Mutating a nanobody against a GIY-YIG domain-containing protein

The target was a GIY-YIG domain-containing protein from Hyphomonadaceae.

Target sequence: MRDAGPAIWIYMLRCSNGAYYTGTYRGADVTVRVYEHNTRKFADSYTGRYLPVELAWCAASESIIDAVAFERQIKGWSRAKKDALIRGDYDALPALSRNRQQRNTSS

Starting nanobody, numbered sequentially along the chain: QVQLQESGGGLVQPGGSLRLSCAASGSDFSLYNMGWYRQPPGKQREWVATILSAGITRYADSVKGRFAISRDNAKNTVYLQMNDLKPEDTAVYYCNANRLLTVSWGQGTQVTVSS

Computed backbone of the complex, before any changes:
Amino acid sequence: MRDAGPAIWIYMLRCSNGAYYTGTYRGADVTVRVYEHNTRKFADSYTGRYLPVELAWCAASESIIDAVAFERQIKGWSRAKKDALIRGDYDALPALSRNRQQRNTSS
Amino acid sequence: QVQLQESGGGLVQPGGSLRLSCAASGSDFSLYNMGWYRQPPGKQREWVATILSAGITRYADSVKGRFAISRDNAKNTVYLQMNDLKPEDTAVYYCNANRLLTVSWGQGTQVTVSS
């Protein structure tokens, strides 16, 4: 018998108006959460105004702490950084994410 | 951290098929989102296909319907089946692996589509 706990998912949806929505989901299959959005389980959320939504990006984590931290980070990203993440342009992300703290840690 | 090695590239005539493989070493392969990218001669590297750790696949419009990405977590391997190849598919093909912000790239394999 194989019983693994549900995965922790970070996900990004593309709404019908083109906006991105980020969230987390605990479960084996993150597409269940996409279905829940599209069947108006969250009708009062931002996504409820701009259905249908589609899964633009996702990642699994074994750590709820890491998942919540990462979801907060990407939620605050510019459109350009979110677009780079979605298309897998990872080379662009460090430059787009560089901040004063990273510049000041030169040793 | 994961190390990646591509194989399966070669010379093929237009309309032909190739299957690329990308073998991963290291831990936690099933947690990685895997992708294929290509760099045509004289051009920037461009995204081709992604298979998320959830198993969901995505494709660039230029390859949709002709290419299929798949993964075998038991073998730590991702594949790119390329059908109906065209001269514009000529490129060095790279595999990558992403886990949150950790990204690894392979060294690339050449695919040449020419008559």

The structures and binding outcomes described here all came from computational prediction, and none was measured.

The first round introduced N33Y in CDR1 and I56A in CDR2, and predicted affinity was much lower than for the starting design. The binder's N33 had hydrogen-bonded to the backbone of target C58, while its I56 had rested against target L55. The variant could not be placed reliably on the target, so its contacts were unknown. Either the bulky tyrosine or the loss of isoleucine packing could have been responsible. The starting design remained the incumbent.

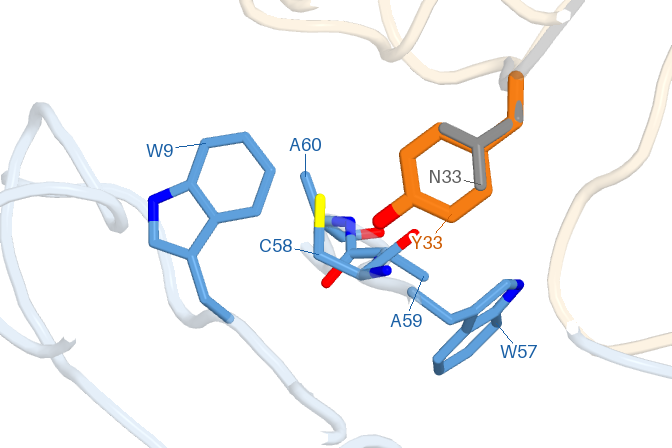
N33Y, with the variant laid onto the earlier pose, near target W9, W57 and C58; the old side chain is gray, the new one orange and target residues blue. These views use one predicted model apiece and draw its polar contacts as dashes; the text goes by what most predictions agree on, which may be fewer bonds.

Round two combined S53H and I56V in CDR2, giving what was expected to be a weaker binder. The histidine lay against target W9 and C58, where serine had only grazed W9 and A60, but the shorter valine lost most of the contact with target L55. Both variants that shortened binder I56 had thus fared worse, suggesting that its reach mattered, although each carried a second mutation. The pair was discarded.

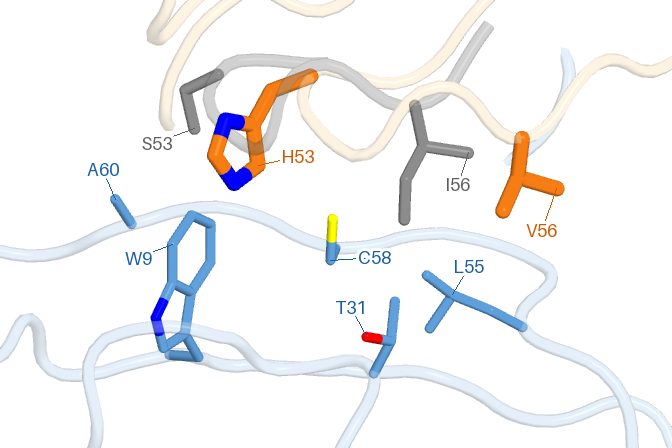
S53H and I56V, shown with target W9, L55, C58 and A60.

With L100D and V103L in CDR3, round three left predicted affinity about the same. Binder position 100 gave up packing against target F70 for hydrogen bonds to the S61 residue and the backbone of A60 and E62. These gains may have been offset by the lost hydrophobic contact and the aspartate's closeness to the like charge of target E62. Binder L103 met target Y90 just as valine had. Neither mutation was kept.

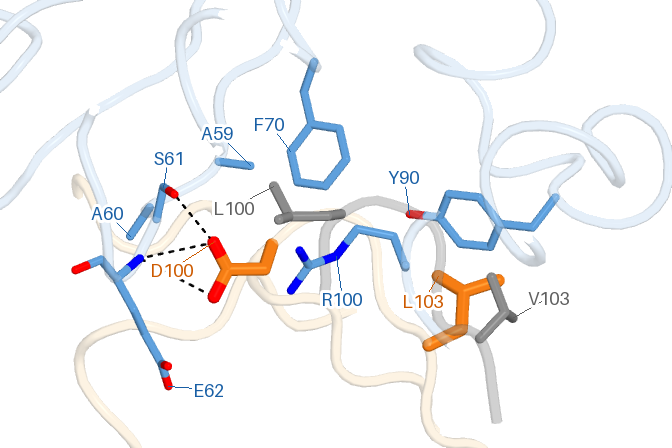
L100D and V103L beside target A60, S61, E62, F70 and Y90.

S53N, in round four, had no appreciable predicted effect. Asparagine made firmer contact with target W9 than serine had, but a polar amide probably gained little from lying against that aromatic ring. The incumbent stood.

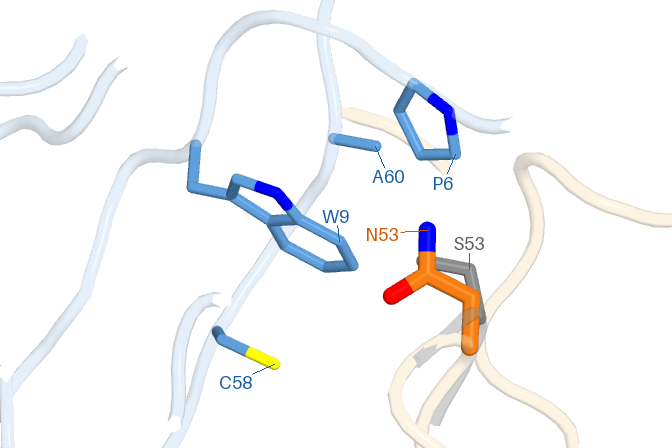
S53N with target W9, C58 and A60.

In round five, predicted affinity was essentially unchanged by L101I in CDR3. The leucine had packed against target F70 and W77, whereas the β-branched isoleucine only brushed target R100 and Q101. New contacts elsewhere, from binder L31 to target A60 and from framework Y37 to target D89, may have compensated. The mutation was not retained.

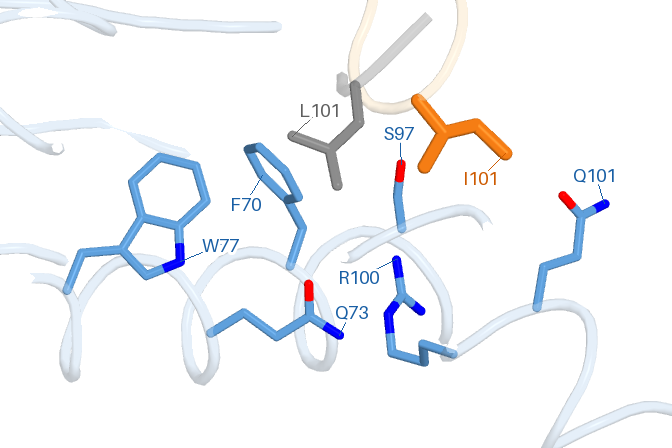
L101I among target F70, W77, R100 and Q101.

Round six tested L100W, and the variant was expected to bind about as well as the incumbent. Tryptophan kept the leucine's contact with target F70, spread across I10, S61, D66 and A67, and formed a hydrogen bond to the backbone of A60. The site evidently had room for a large ring in this design, but the contacts did not explain why filling it brought no gain. Leucine stayed.

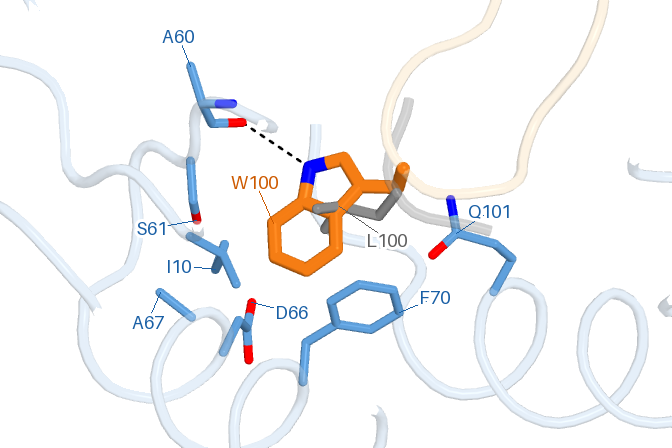
L100W against target I10, A60, S61, D66, A67 and F70.

The predicted effect of N98W, the CDR3 mutation of round seven, was neutral. Asparagine had lain against target Y90, and tryptophan did the same while adding a hydrogen bond to it. Despite its size, the indole acquired no further packing partner, which may explain the lack of benefit. It was not carried forward.

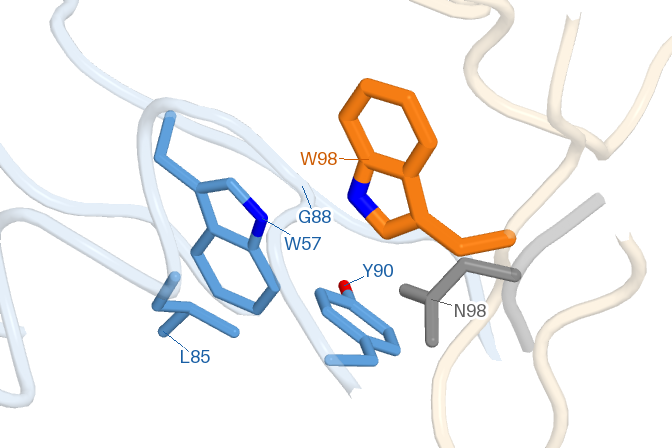
N98W with target W57, L85, G88 and Y90.

Round eight made N33L, with little change in predicted affinity. The binder exchanged its hydrogen bond to the backbone of target C58 for hydrophobic contact with the flanking W57 and A59. This looked like an even trade, and it suggested that the lost hydrogen bond alone was unlikely to account for the first round's result. Asparagine was retained.

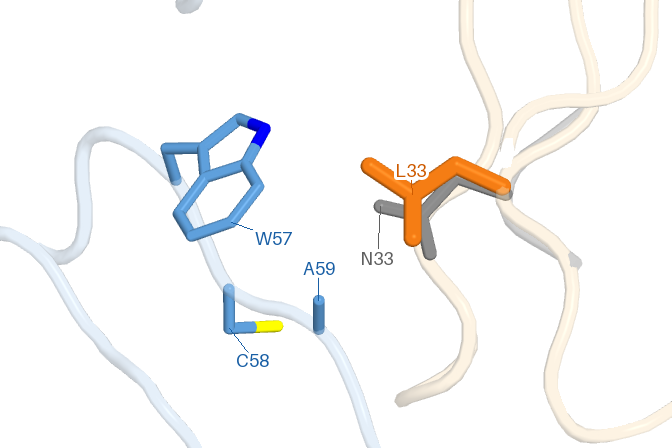
N33L beside target W57, C58 and A59.

L31R in CDR1 followed in round nine and was expected to bind neither more strongly nor more weakly. Leucine had been in marginal contact with target A60 and E62. Arginine packed against A60 but formed no salt bridge with E62, so its charge apparently went unused. The incumbent was unchanged.

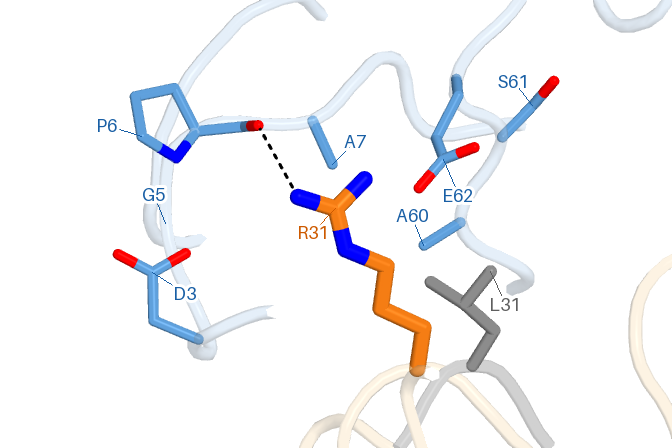
L31R near target D3, P6, A60 and E62.

In round ten, S53Q left predicted affinity where it was. Reaching further than serine, glutamine lay against target W9 and A59 and hydrogen-bonded to the backbone of A60. The cost of desolvating and ordering a flexible polar side chain may have cancelled these gains, and the mutation was dropped.

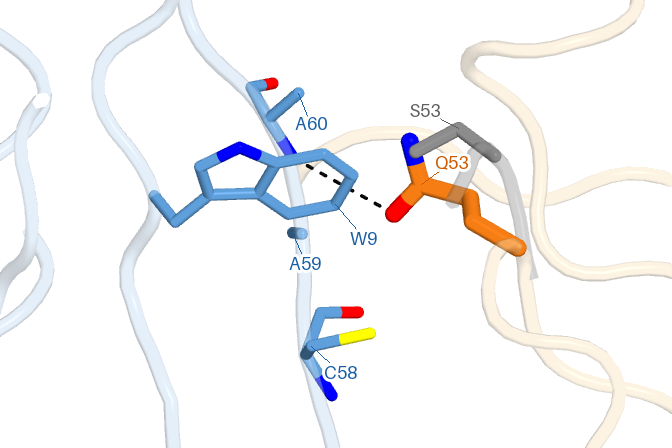
S53Q with target W9, C58, A59 and A60.

Round eleven introduced L101F, and predicted affinity was much higher. Phenylalanine kept the contact with target F70 and packed against Q73 in place of W77. Elsewhere, binder L31, Y37 and L100 gained contacts with target A60, D89 and D66, respectively. The first two had also appeared with L101I, to no net benefit, so the likelier explanation was the fit of a flat aromatic ring against the helix bearing F70. This variant became the incumbent.

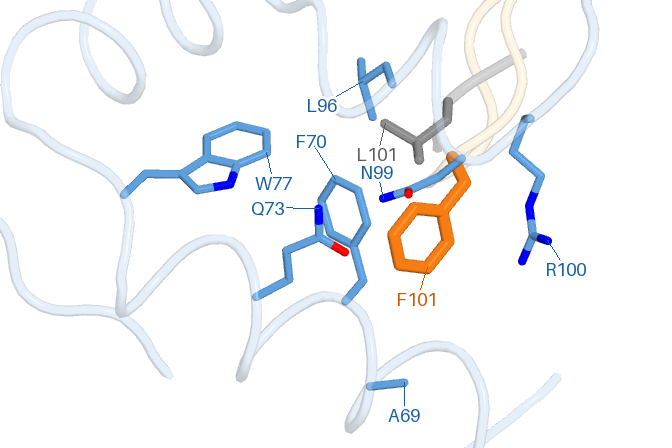
L101F with target A69, F70, Q73 and W77.

S53T and A54V, made together in CDR2 in round twelve, yielded what was expected to be a stronger binder. Valine packed against target W9 and C58, which alanine had scarcely reached, while threonine touched W9 more lightly than serine had in the incumbent. Binder F101 also gained target A69, although the salt bridge from binder R99 to target E62 was lost. Better hydrophobic filling by the valine was a plausible cause, but neither mutation was tested alone. Both entered the incumbent.

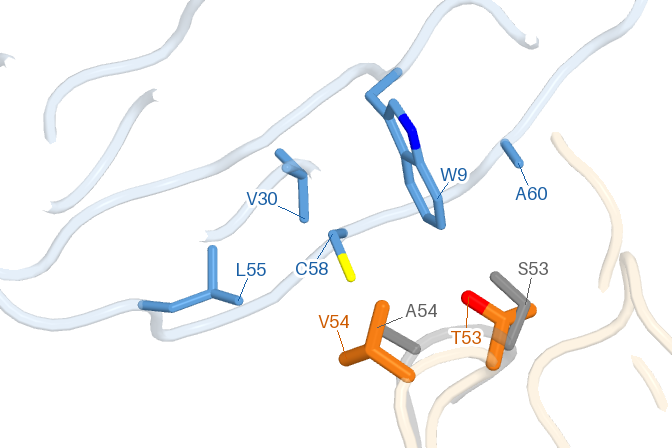
S53T and A54V beside target W9, V30 and C58.

Round thirteen returned to L100W, and the predicted effect was strongly negative. Leucine had packed against target D66 and F70; tryptophan covered I10, A60, S61, A67 and F70, without the backbone hydrogen bond seen in round six. Binder F101 lost its contact with target A69, and binder R58 its packing against target A56. Since the same mutation had been neutral before the incumbent acquired F101 and the CDR2 pair, the adjacent rings may have competed for the surface around target F70. The mutation was rejected.

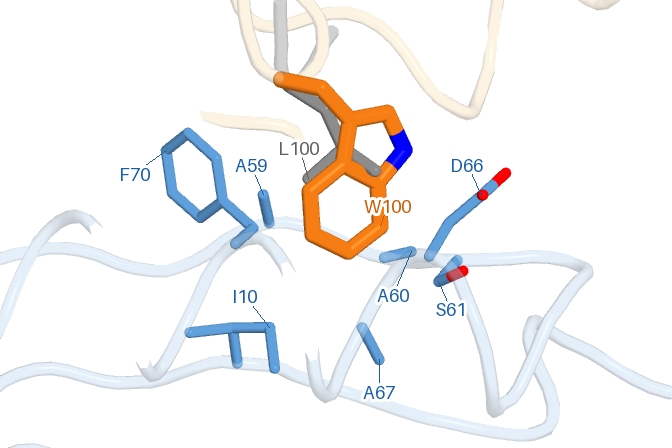
L100W with target I10, A60, S61, D66, A67 and F70.

Predicted affinity hardly moved with L31V in round fourteen. The shorter side chain left target E62 and only skimmed P6, while binder R99 regained its salt bridge to E62. Taken with the arginine result, this suggested that binder position 31 contributed little. Leucine remained.

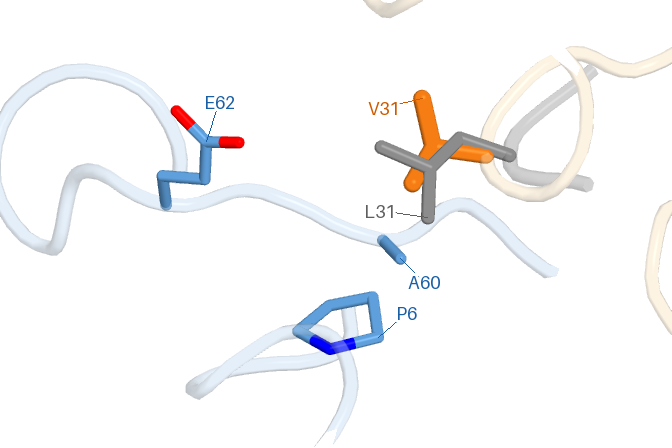
L31V near target P6, A60 and E62.

Round fifteen paired N98L with L100M and produced no clear change in predicted affinity. Binder L98 added target L96 to the existing contact with Y90. Binder M100 kept target D66 and reached I10 and S61, but let go of F70. A gain at one position could have masked a loss at the other, or both could have been neutral. Neither was adopted.

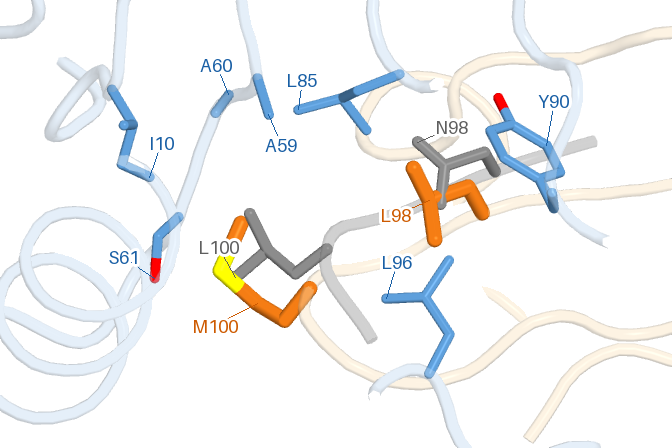
N98L and L100M with target I10, S61, L85, Y90 and L96.

S104T, at the end of CDR3, was tested in round sixteen and had a negligible predicted effect. Neither serine nor threonine made lasting contact with the target, so the added methyl group presumably had nothing to act on. The incumbent stood.

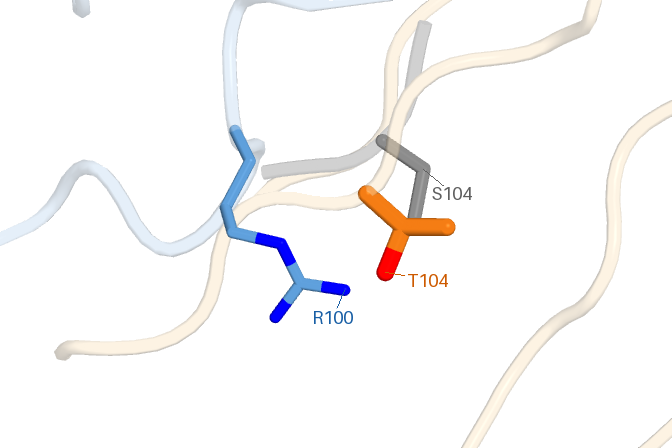
S104T with target R100.

In round seventeen, N98F gave a higher predicted affinity. Where asparagine had packed only against target Y90, phenylalanine settled into a hydrophobic pocket lined by W57, F70, L85, Y90 and L96. Binder Y37, W47 and T50 also gained contacts with target D91, D89 and G88, respectively. Tryptophan and leucine had reached only part of this pocket, albeit in different backgrounds, suggesting that the size and shape of the phenyl ring mattered beyond hydrophobicity alone. N98F joined the incumbent.

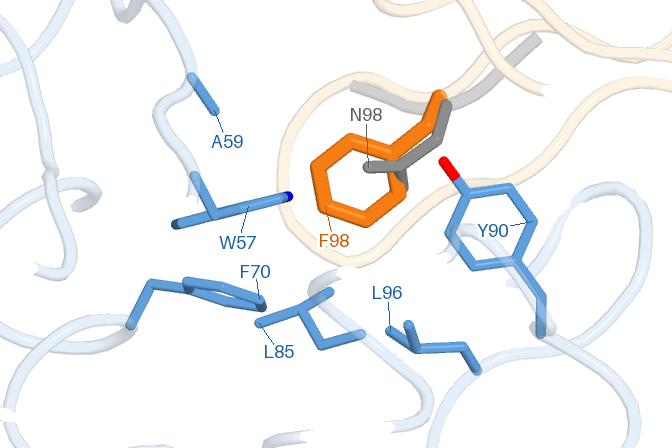
N98F among target W57, F70, L85, Y90 and L96.

Round eighteen combined R58A in CDR2 with F101G, and the variant was expected to be a far weaker binder. Binder R58 had hydrogen-bonded to the backbone of target A56 and packed against I86, while binder F101 had covered target D66, A69 and F70. Neither replacement held any stable contact, and binder F98 lost target F70 as well. Removing the ring probably hurt, given round eleven, but its share could not be separated from the arginine's. Both mutations were discarded.

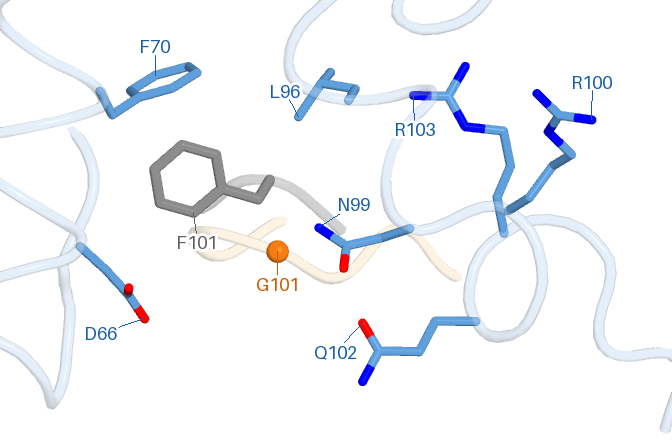
F101G with target D66, F70, L96 and R100.

The best design overall was the incumbent from round seventeen, carrying S53T, A54V, N98F and L101F. Its interface was modelled with confidence, and its predicted affinity was much higher than that of the starting nanobody.

Final sequence: QVQLQESGGGLVQPGGSLRLSCAASGSDFSLYNMGWYRQPPGKQREWVATILTVGITRYADSVKGRFAISRDNAKNTVYLQMNDLKPEDTAVYYCNAFRLFTVSWGQGTQVTVSS

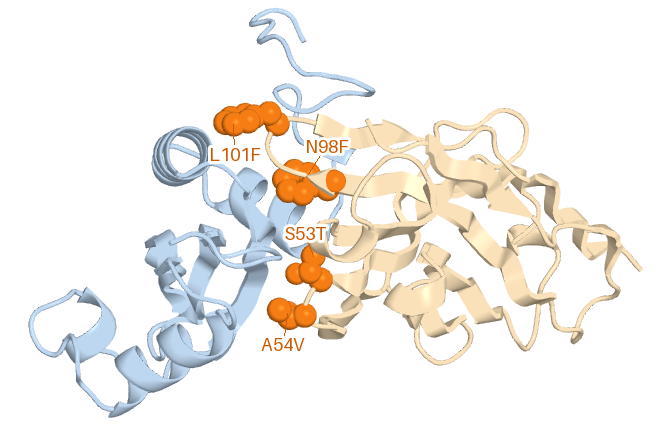
The final complex, with the target in pale blue, the binder in pale orange and the side chains that differ from the start as orange spheres.

The predictions favored, above all, well-fitted aromatic packing around target F70. Phenylalanine suited binder position 101, against the helix carrying target D66, A69 and F70, and position 98, in the pocket formed by target W57, F70, L85, Y90 and L96. Between the two rings, leucine sufficed at binder position 100. On the target's strands, the predictions favored the compact binder pair T53 and V54 against W9 and C58, with isoleucine kept at binder position 56 to reach target L55.

Polar contacts completed the preferred interface. Binder N33 and R58 hydrogen-bonded to the target backbone at C58 and A56, though leucine could replace the asparagine. Binder Y37, W47 and T50 held the target segment from R87 to D91, and binder R45 formed a salt bridge with D91, but none of these four was varied.

The predictions argued against tryptophan at binder position 100 once F101 and the CDR2 pair were present. They also disfavored N33Y or S53H combined with a shortened I56, and the joint removal of the R58 and F101 side chains. The changes tried at binder positions 31 and 104, and the amides at 53, offered nothing. Extra contacts alone often left predicted affinity unchanged, and the clearest gains came where a nonpolar side chain appeared to match the shape of its site.